# A nanobody against a hemerythrin-like domain, mutation by mutation

The target is the hemerythrin-like domain-containing protein from Acidobacteriota, and the binder is a nanobody. Residues are numbered sequentially along each chain shown, not by an antibody scheme.

Target sequence: MEFVEWTEKYTVGNPLIDAYHHIFFQMVTEFRRAMAEEQPPPMEDRIEFLVDYTLMHFDSEERWMAKVGYPDLEAHKEVHQNFRERMKELQRRYKHEPGSVTAEEVLYLVQDWFGHHILGTDMEFKGYGNPG

Starting nanobody: QVQLVESGGGLVQAGGSLRLSCAASERNEVLKTMGWFRQAPGKEREFVAAIRWSDGGTDYADSVKGRFTISRDNNKNTISLQMNSLKPEDTAVYYCAAGPFSSFRKFRLFVSHWGQGTQVTVSS

Predicted starting complex, target first:
Amino acid sequence: MEFVEWTEKYTVGNPLIDAYHHIFFQMVTEFRRAMAEEQPPPMEDRIEFLVDYTLMHFDSEERWMAKVGYPDLEAHKEVHQNFRERMKELQRRYKHEPGSVTAEEVLYLVQDWFGHHILGTDMEFKGYGNPG
Amino acid sequence: QVQLVESGGGLVQAGGSLRLSCAASERNEVLKTMGWFRQAPGKEREFVAAIRWSDGGTDYADSVKGRFTISRDNNKNTISLQMNSLKPEDTAVYYCAAGPFSSFRKFRLFVSHWGQGTQVTVSS
Repeated sequence: MEFVEWTEKYTVGNPLIDAYHHIFFQMVTEFRRAMAEEQPPPMEDRIEFLVDYTLMHFDSEERWMAKVGYPDLEAHKEVHQNFRERMKELQRRYKHEPGSVTAEEVLYLVQDWFGHHILGTDMEFKGYGNPG
Repeated sequence: QVQLVESGGGLVQAGGSLRLSCAASERNEVLKTMGWFRQAPGKEREFVAAIRWSDGGTDYADSVKGRFTISRDNNKNTISLQMNSLKPEDTAVYYCAAGPFSSFRKFRLFVSHWGQGTQVTVSS
């Protein structure tokens, strides 16, 4: 079991982006809890929430990077776009063939990707825009 | 991290009124909707009311419509719940809540921040 919880190591130093990351981990935690119930709720709403939240988060992050003139903005946007497409495809697959998507697959995709994304790609802008 | 702090709970006789307040420690634009849930002893936590920060739109549980009014104060990062015509059935711990979705349906299903709760007791 590879549950990932928020810790200080995920902090990138932008309060808004850090808030988006905090809430993302809470959303994953709630998804795990709901799917572990004796009679779990249908996943459709939870997948929708993950997709919608991901889009909001990426948009906010990209706007901040544009505002501060972050030099690798376009490469970062490509990483985001790839994941947007993966999430929307997962949502479409669940809608058309619910039995083809498991809670474990959703968790692995979202939790693994975001953990690596925050600690890797997002960490490259840690401290950017600060004096000194 | 945003913290939610409730106040205004207490003991009141049936037919009376109380006003609850919830202050957020800071304004965070990620949190689109705030509201109230309540939990009576031996029961599951249930939705009471919500207000959307962007336009002041509101949503209410059927059991409180016409009796409770949720409002916001953008200058103080505060929401309030005016509770009128209180009944013994309204007795519960009331929790302030906040979440990232502007949709009330999504807010009812996902809350990212909870207060510690404030006791409301309505005596006959």

Every structure and every binding effect described here is a model's prediction, not an experimental finding.

## Trial 1: proline in place of Phe101

Phe101 sits in CDR3, the third binding loop of the nanobody. In the starting design, its aromatic ring lies against the target's Met27, Phe49, Tyr53 and Met56, a largely hydrophobic patch on the helices. The mutation swaps that ring for the small, rigid ring of proline.

It is predicted to be severely damaging, and the starting design remains the working design. The model can no longer place the nanobody on the target with confidence, so there are no new contacts to interpret. The likely reason is the loss of a large aromatic side chain, perhaps made worse by proline's stiffening of the loop.

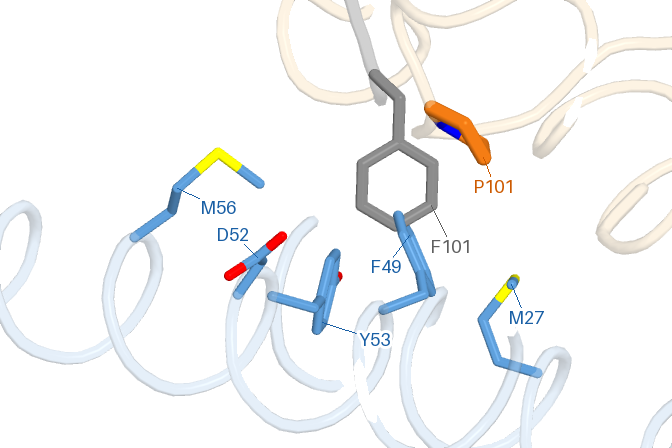
Close-up of proline (orange) in place of Phe101 (gray), with the target's Met27, Phe49, Asp52, Tyr53 and Met56 in blue. These views use one predicted model apiece and draw its polar contacts as dashes; the discussion ignores those that don't recur across predictions.

## Trial 2: alanine in place of Ser112

Ser112, near the end of CDR3, rests against the target's Ile23, and its backbone hydrogen-bonds to the target's Gln26. Alanine removes the side-chain hydroxyl and leaves a small methyl group.

The mutation is predicted to be tolerated, ranking about level with the working design, which stays as it is. Ala112 keeps both the contact with Ile23 and the backbone hydrogen bond, although the neighboring His113 loses its own contact with Ile23. Since the hydrogen bond never depended on the side chain, it is plausible that the serine hydroxyl contributes little here.

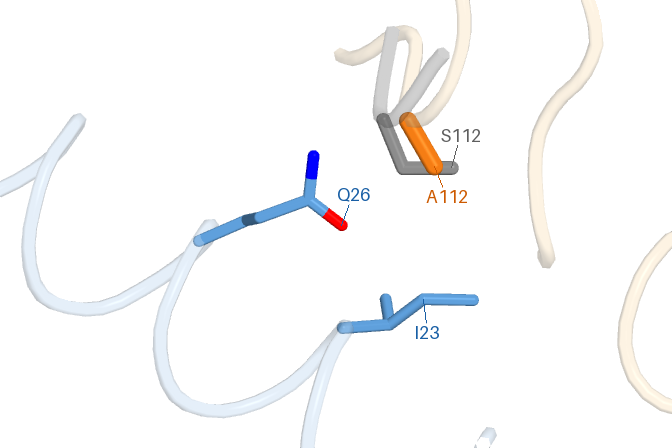
Close-up of alanine in place of Ser112, with the target's Ile23 and Gln26.

## Trial 3: leucine in place of Phe101

This mutation returns to Phe101 and its patch of Met27, Phe49, Tyr53 and Met56. Leucine is still hydrophobic, but it is smaller than phenylalanine and not aromatic.

The mutant is expected to be a weaker binder, and phenylalanine is kept. Leu101 still reaches Phe49, Tyr53 and Met56 but gives up Met27. At the far edge of the interface, the nanobody's Gln1 also loses its hydrogen bond and its contact with the target's His22. A plausible reading is that leucine is greasy enough for this patch but too small to cover it as the aromatic ring does.

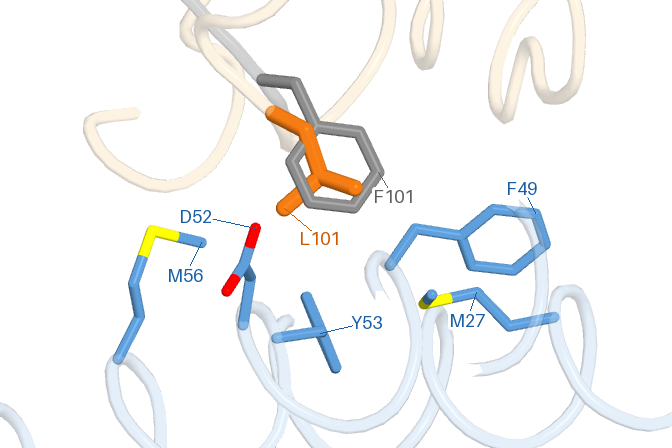
Close-up of leucine in place of Phe101, with the target's Met27, Phe49, Asp52, Tyr53 and Met56.

## Trial 4: valine in place of Glu29

Glu29 belongs to CDR1, the first binding loop, and lies along the target's Leu16. Valine replaces a long, negatively charged side chain with a short hydrophobic one.

The mutation is computed to be unfavorable, so Glu29 stays. Val29 makes only marginal contact with Leu16, and Lys106, over in CDR3, loses its salt bridge with the target's Glu48. Valine might seem the better match for a leucine, but it is shorter, and its reduced reach probably accounts for the weakened contact.

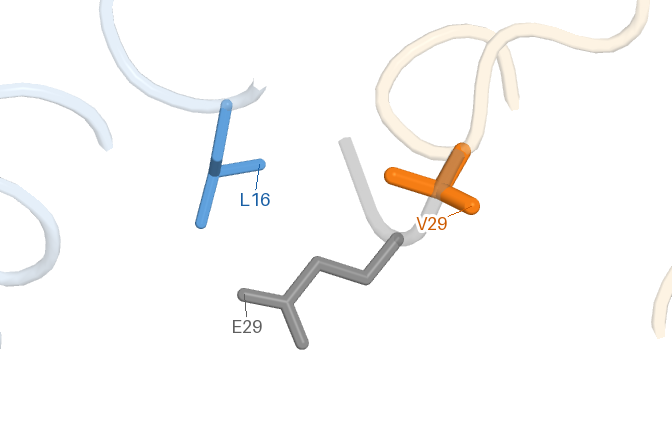
Close-up of valine in place of Glu29, with the target's Leu16.

## Trial 5: arginine in place of Lys106

Lys106, in CDR3, lies against the target's Glu48 and Phe49 and forms salt bridges with Glu48 and Asp52. Arginine keeps the positive charge but carries it on a bulkier, flatter end group.

The mutant ranks lower than the working design, and lysine is retained. Yet Arg106 is modelled with the same contacts and the same two salt bridges. The contacts therefore do not explain the result; they show only that matching charge and partners is no guarantee of an equal ranking.

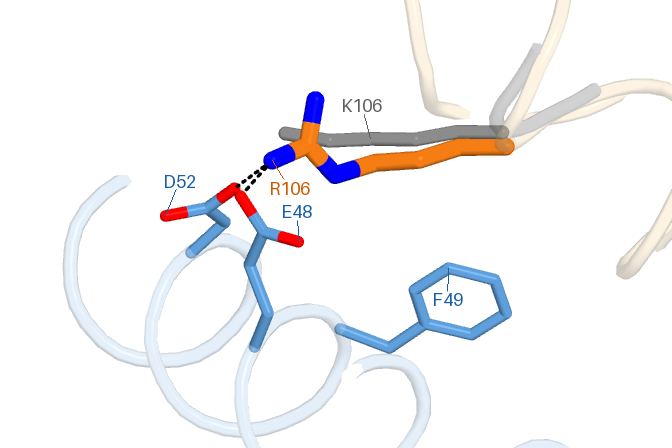
Close-up of arginine in place of Lys106, with the target's Glu48, Phe49 and Asp52.

## Trial 6: arginine in place of Phe101

Here Phe101 gives way to a long, positively charged side chain, on the same patch formed by the target's Met27, Phe49, Tyr53 and Met56.

The mutant ranks far lower, and the working design does not change. As with proline, the model finds no binding arrangement it can trust. The probable cause is polarity: burying a charge among mostly hydrophobic side chains is costly, and arginine cannot replace the greasy surface that phenylalanine provides.

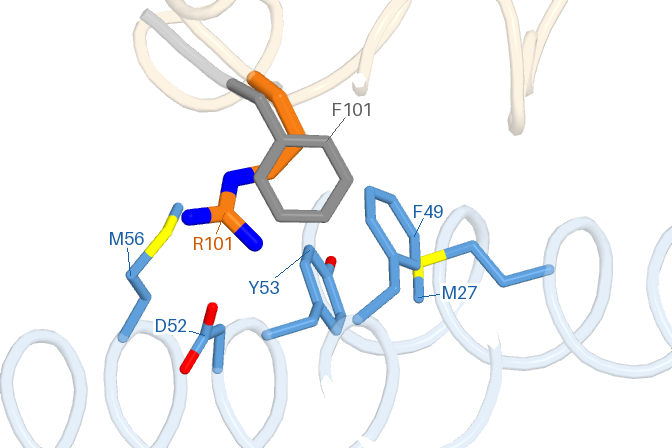
Close-up of arginine in place of Phe101, with the target's Met27, Phe49, Asp52, Tyr53 and Met56.

## Trial 7: histidine in place of Lys106

The mutation puts a shorter, aromatic side chain, usually uncharged at neutral pH, where Lys106 forms its salt bridges with the target's Glu48 and Asp52.

The exchange is predicted to be neutral, and lysine stays in the working design. His106 touches Glu48, Phe49 and Asp52, but neither salt bridge remains, and Gln1 again loses its hydrogen bond and contact with His22. Retained contact with all three target residues may offset the missing charge pairs, which suggests that the salt bridges of Lys106 are not indispensable in the model.

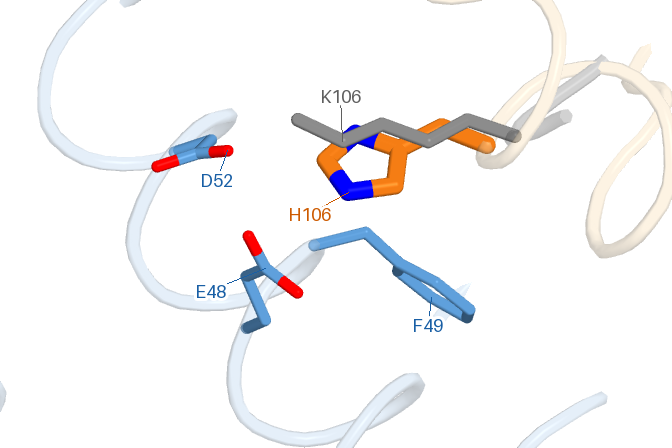
Close-up of histidine in place of Lys106, with the target's Glu48, Phe49 and Asp52.

## Trial 8: leucine in place of Ser112

Ser112 still has its contact with the target's Ile23 and its backbone hydrogen bond to Gln26. Leucine exchanges the small polar side chain for a much larger hydrophobic one.

The mutation is predicted to be advantageous, and Leu112 is carried forward into the working design. The new side chain spreads over Ile23, Gln26 and Met27. The backbone hydrogen bond disappears, but His113 now forms one to Gln26, and Val30 gains contact with Tyr53. There are losses too: Gln1 lets go of His22, and Arg105 gives up its salt bridge with Asp45. The added hydrophobic surface is the likeliest source of the gain, as alanine, which is nonpolar but small, brought none.

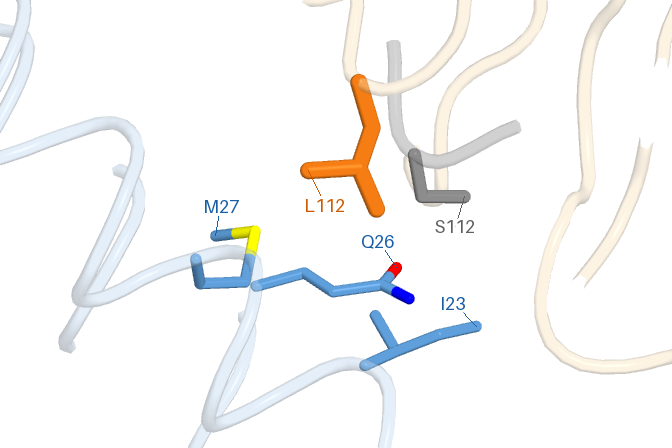
Close-up of leucine in place of Ser112, with the target's Ile23, Gln26 and Met27.

## Trial 9: tyrosine in place of Phe101

With Leu112 present, Phe101 touches the target's Asp52 as well as Met27, Phe49, Tyr53 and Met56. Tyrosine keeps the aromatic ring and adds a hydroxyl group.

The mutant is expected to bind less strongly than the working design, so Phe101 remains. Tyr101 holds on to the four contacts other than Asp52, and its side chain gains a hydrogen bond to the backbone of Phe49. That bond does not rescue the ranking. One possible reason is that placing a polar hydroxyl in such a hydrophobic setting costs more than the hydrogen bond returns.

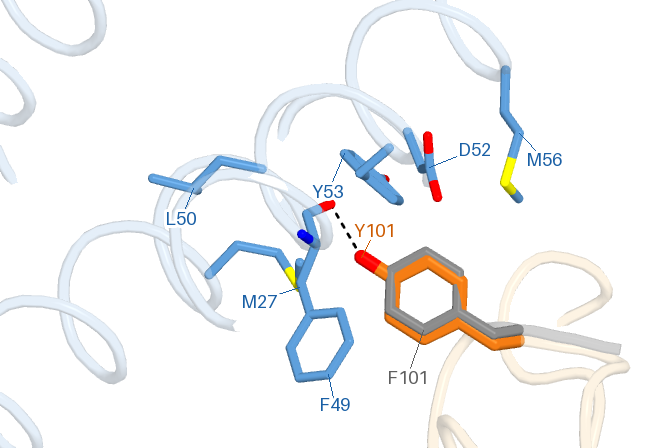
Close-up of tyrosine in place of Phe101, with the target's Met27, Phe49, Leu50, Asp52, Tyr53 and Met56.

## Trial 10: tryptophan in place of Val30

Val30, in CDR1, nestles among the target's Ala19, Tyr20, Ile23 and Tyr53. Tryptophan is also largely hydrophobic, but it is far larger.

This change is computed to be highly unfavorable, and Val30 is kept. The model offers no dependable placement of the mutant on the target. Size is the natural suspect: a compact side chain with four target neighbors probably leaves little room for a double-ring one.

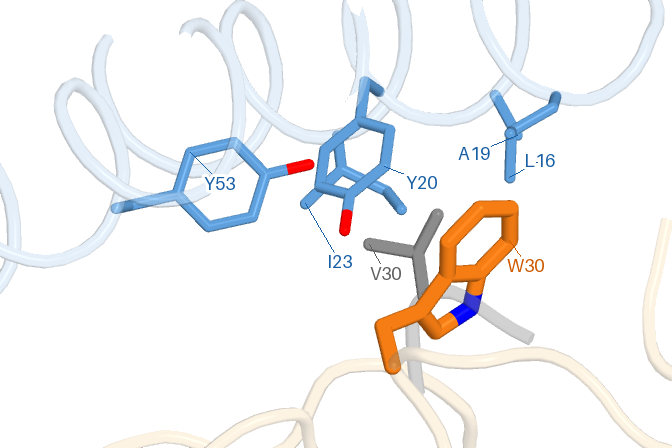
Close-up of tryptophan in place of Val30, with the target's Leu16, Ala19, Tyr20, Ile23 and Tyr53.

## Trial 11: isoleucine in place of Phe101

Phe101 still faces the target's Met27, Phe49, Asp52, Tyr53 and Met56. Isoleucine is hydrophobic and similar in size to leucine, but it branches closer to the backbone.

The mutant is predicted to be a much weaker binder, and the working design stands. No reliable pose emerges. Like leucine, isoleucine lacks the bulk and aromatic character of phenylalanine, which probably matters here; why it fares so much worse than leucine did in the earlier design is not something the contacts can settle.

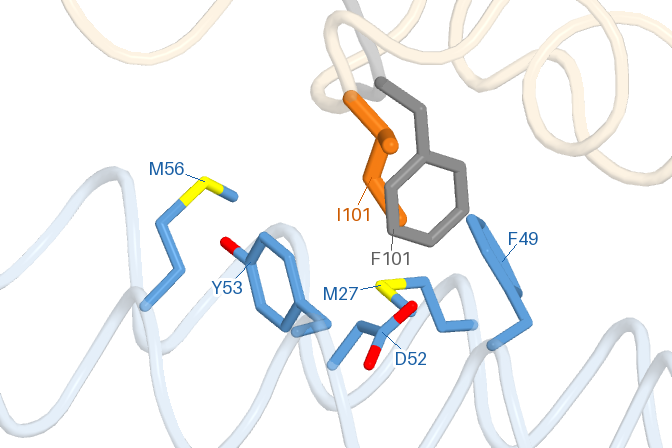
Close-up of isoleucine in place of Phe101, with the target's Met27, Phe49, Asp52, Tyr53 and Met56.

## Trial 12: leucine in place of Phe110

Phe110, in CDR3, covers the target's Met27, Glu30 and Phe49. Leucine keeps the position hydrophobic but trades the aromatic ring for a smaller, branched chain.

The mutant ranks higher than the working design, and Leu110 joins Leu112 in it. Leu110 touches the same three target residues as phenylalanine did. Close by, Leu112 shifts, gaining contact with Glu30 and losing Ile23. The smaller side chain may let the two leucines settle together more easily, though the contacts alone do not prove it.

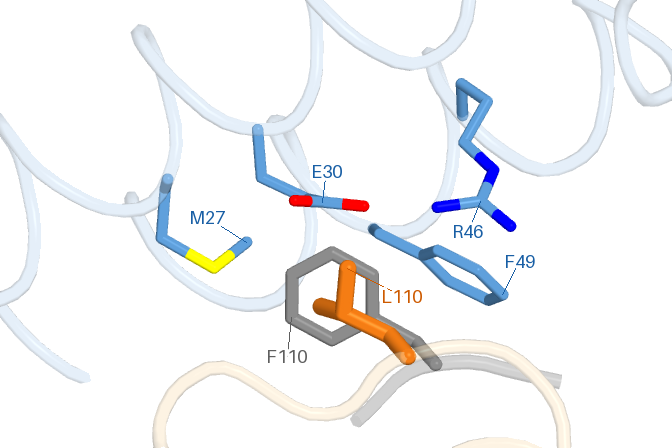
Close-up of leucine in place of Phe110, with the target's Met27, Glu30, Arg46 and Phe49.

## Trial 13: proline in place of Leu31

Leu31, in CDR1 beside Val30, makes a hydrophobic contact with the target's Ile23. Proline is smaller and restricts the backbone.

The mutation is predicted to be strongly damaging, and Leu31 is retained. The model loses any confident placement of the nanobody. Proline's rigidity probably disturbs the shape of the loop, while the loss of leucine's larger side chain may add to the harm.

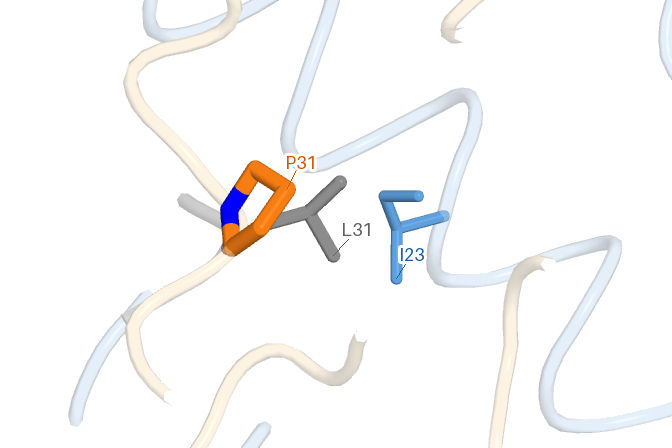
Close-up of proline in place of Leu31, with the target's Ile23.

## Trial 14: tryptophan in place of Leu109

Leu109, in CDR3, lies against the target's Phe49, and its backbone hydrogen-bonds to Arg46. Tryptophan brings a much larger aromatic side chain to the same place.

The mutant ranks far below the working design, which keeps Leu109. Again, no trustworthy pose is found. The side chain is probably too bulky for this part of the interface, even though an aromatic group could in principle pair well with Phe49.

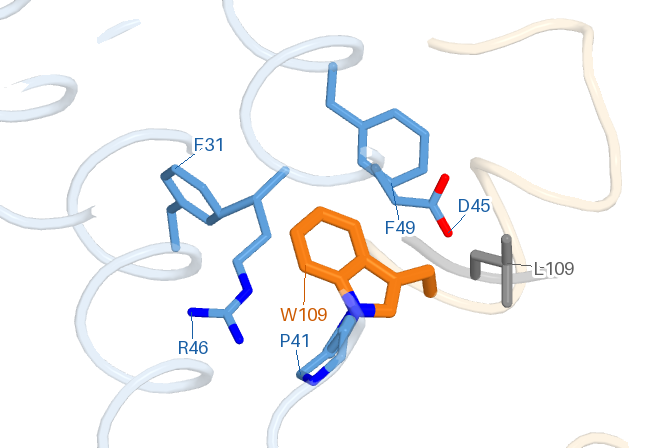
Close-up of tryptophan in place of Leu109, with the target's Phe31, Pro41, Asp45, Arg46 and Phe49.

## Trial 15: isoleucine in place of Leu110

Leu110 covers the target's Met27, Glu30 and Phe49. Isoleucine has the same atoms in a different arrangement, with its branch nearer the backbone.

The swap is predicted to make little difference, and Leu110 stays. Ile110 reaches the same three residues. With size and hydrophobicity nearly unchanged, the position seems indifferent to where the side chain branches.

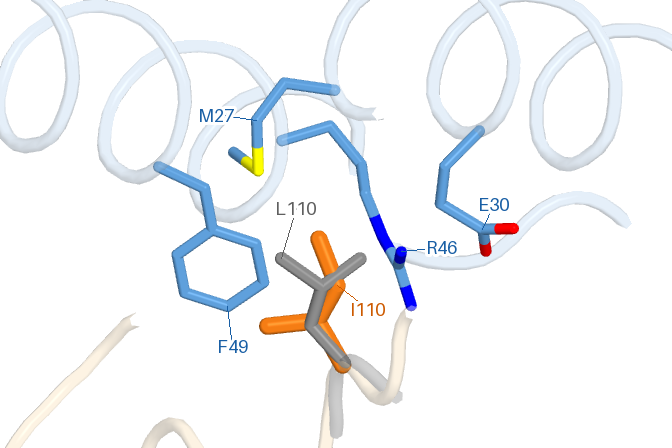
Close-up of isoleucine in place of Leu110, with the target's Met27, Glu30, Arg46 and Phe49.

## Trial 16: tryptophan in place of Asn28

Asn28, in CDR1, lies at the margin of the interface, with only slight contact with the target's Ala19 and Ile23. Tryptophan replaces a small polar side chain with a large aromatic one.

The mutant ranks on a par with the working design, and Asn28 is kept. Trp28 finds no lasting contact with the target, while Arg105 regains a salt bridge with Asp45. Unlike at Val30, the extra bulk is tolerated, probably because the side chain is not confined against the target.

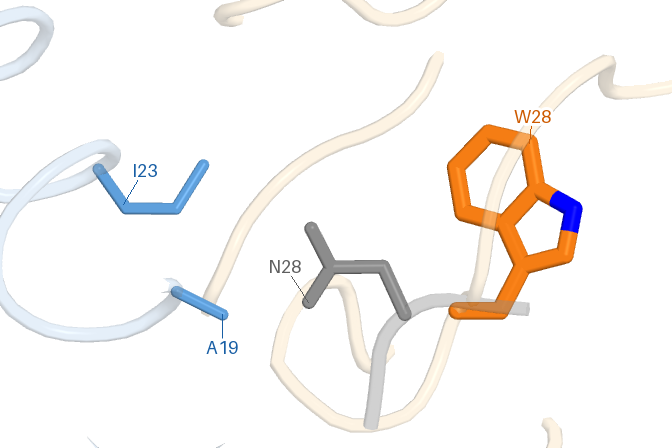
Close-up of tryptophan in place of Asn28, with the target's Ala19 and Ile23.

## The final design

The best design carries two mutations, leucine in place of Ser112 and leucine in place of Phe110. It ranks far higher than the starting design, and its predicted interface is a confident one.

Final nanobody: QVQLVESGGGLVQAGGSLRLSCAASERNEVLKTMGWFRQAPGKEREFVAAIRWSDGGTDYADSVKGRFTISRDNNKNTISLQMNSLKPEDTAVYYCAAGPFSSFRKFRLLVLHWGQGTQVTVSS

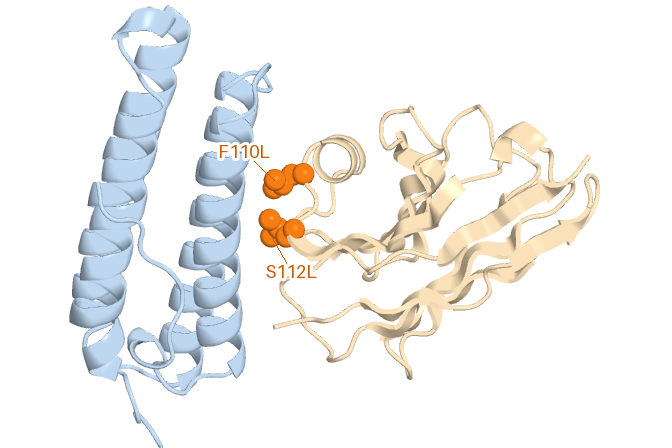
The whole final complex, with the target in pale blue, the nanobody in pale orange and the side chains that differ from the start as orange spheres.

## What this target wants from a binder

The predictions favor a hydrophobic CDR3 surface against the target's Met27, Phe49, Tyr53 and Met56. Position 101 is the most thoroughly tested, and it favors phenylalanine: tyrosine and leucine rank lower, while isoleucine, arginine and proline rank far lower. Position 112 favors the bulk of leucine over serine or alanine. Position 110 favors leucine or isoleucine over phenylalanine, although this was seen only with Leu112 already present.

In CDR1, the predictions favor the compact Val30 over tryptophan, Leu31 over proline and Glu29 over valine. Leu109 is likewise preferred to tryptophan. Each of these rests on a single substitution, so it shows what to avoid more clearly than what is ideal.

Charge plays a less certain part. The target's Glu48 and Asp52 invite a positive partner, and Lys106 supplies one, yet histidine ranks about equal without salt bridges and arginine ranks lower with them. The safest course is to keep lysine there, to avoid charge at position 101, and to avoid proline or excess bulk where the loops press closely against the helices.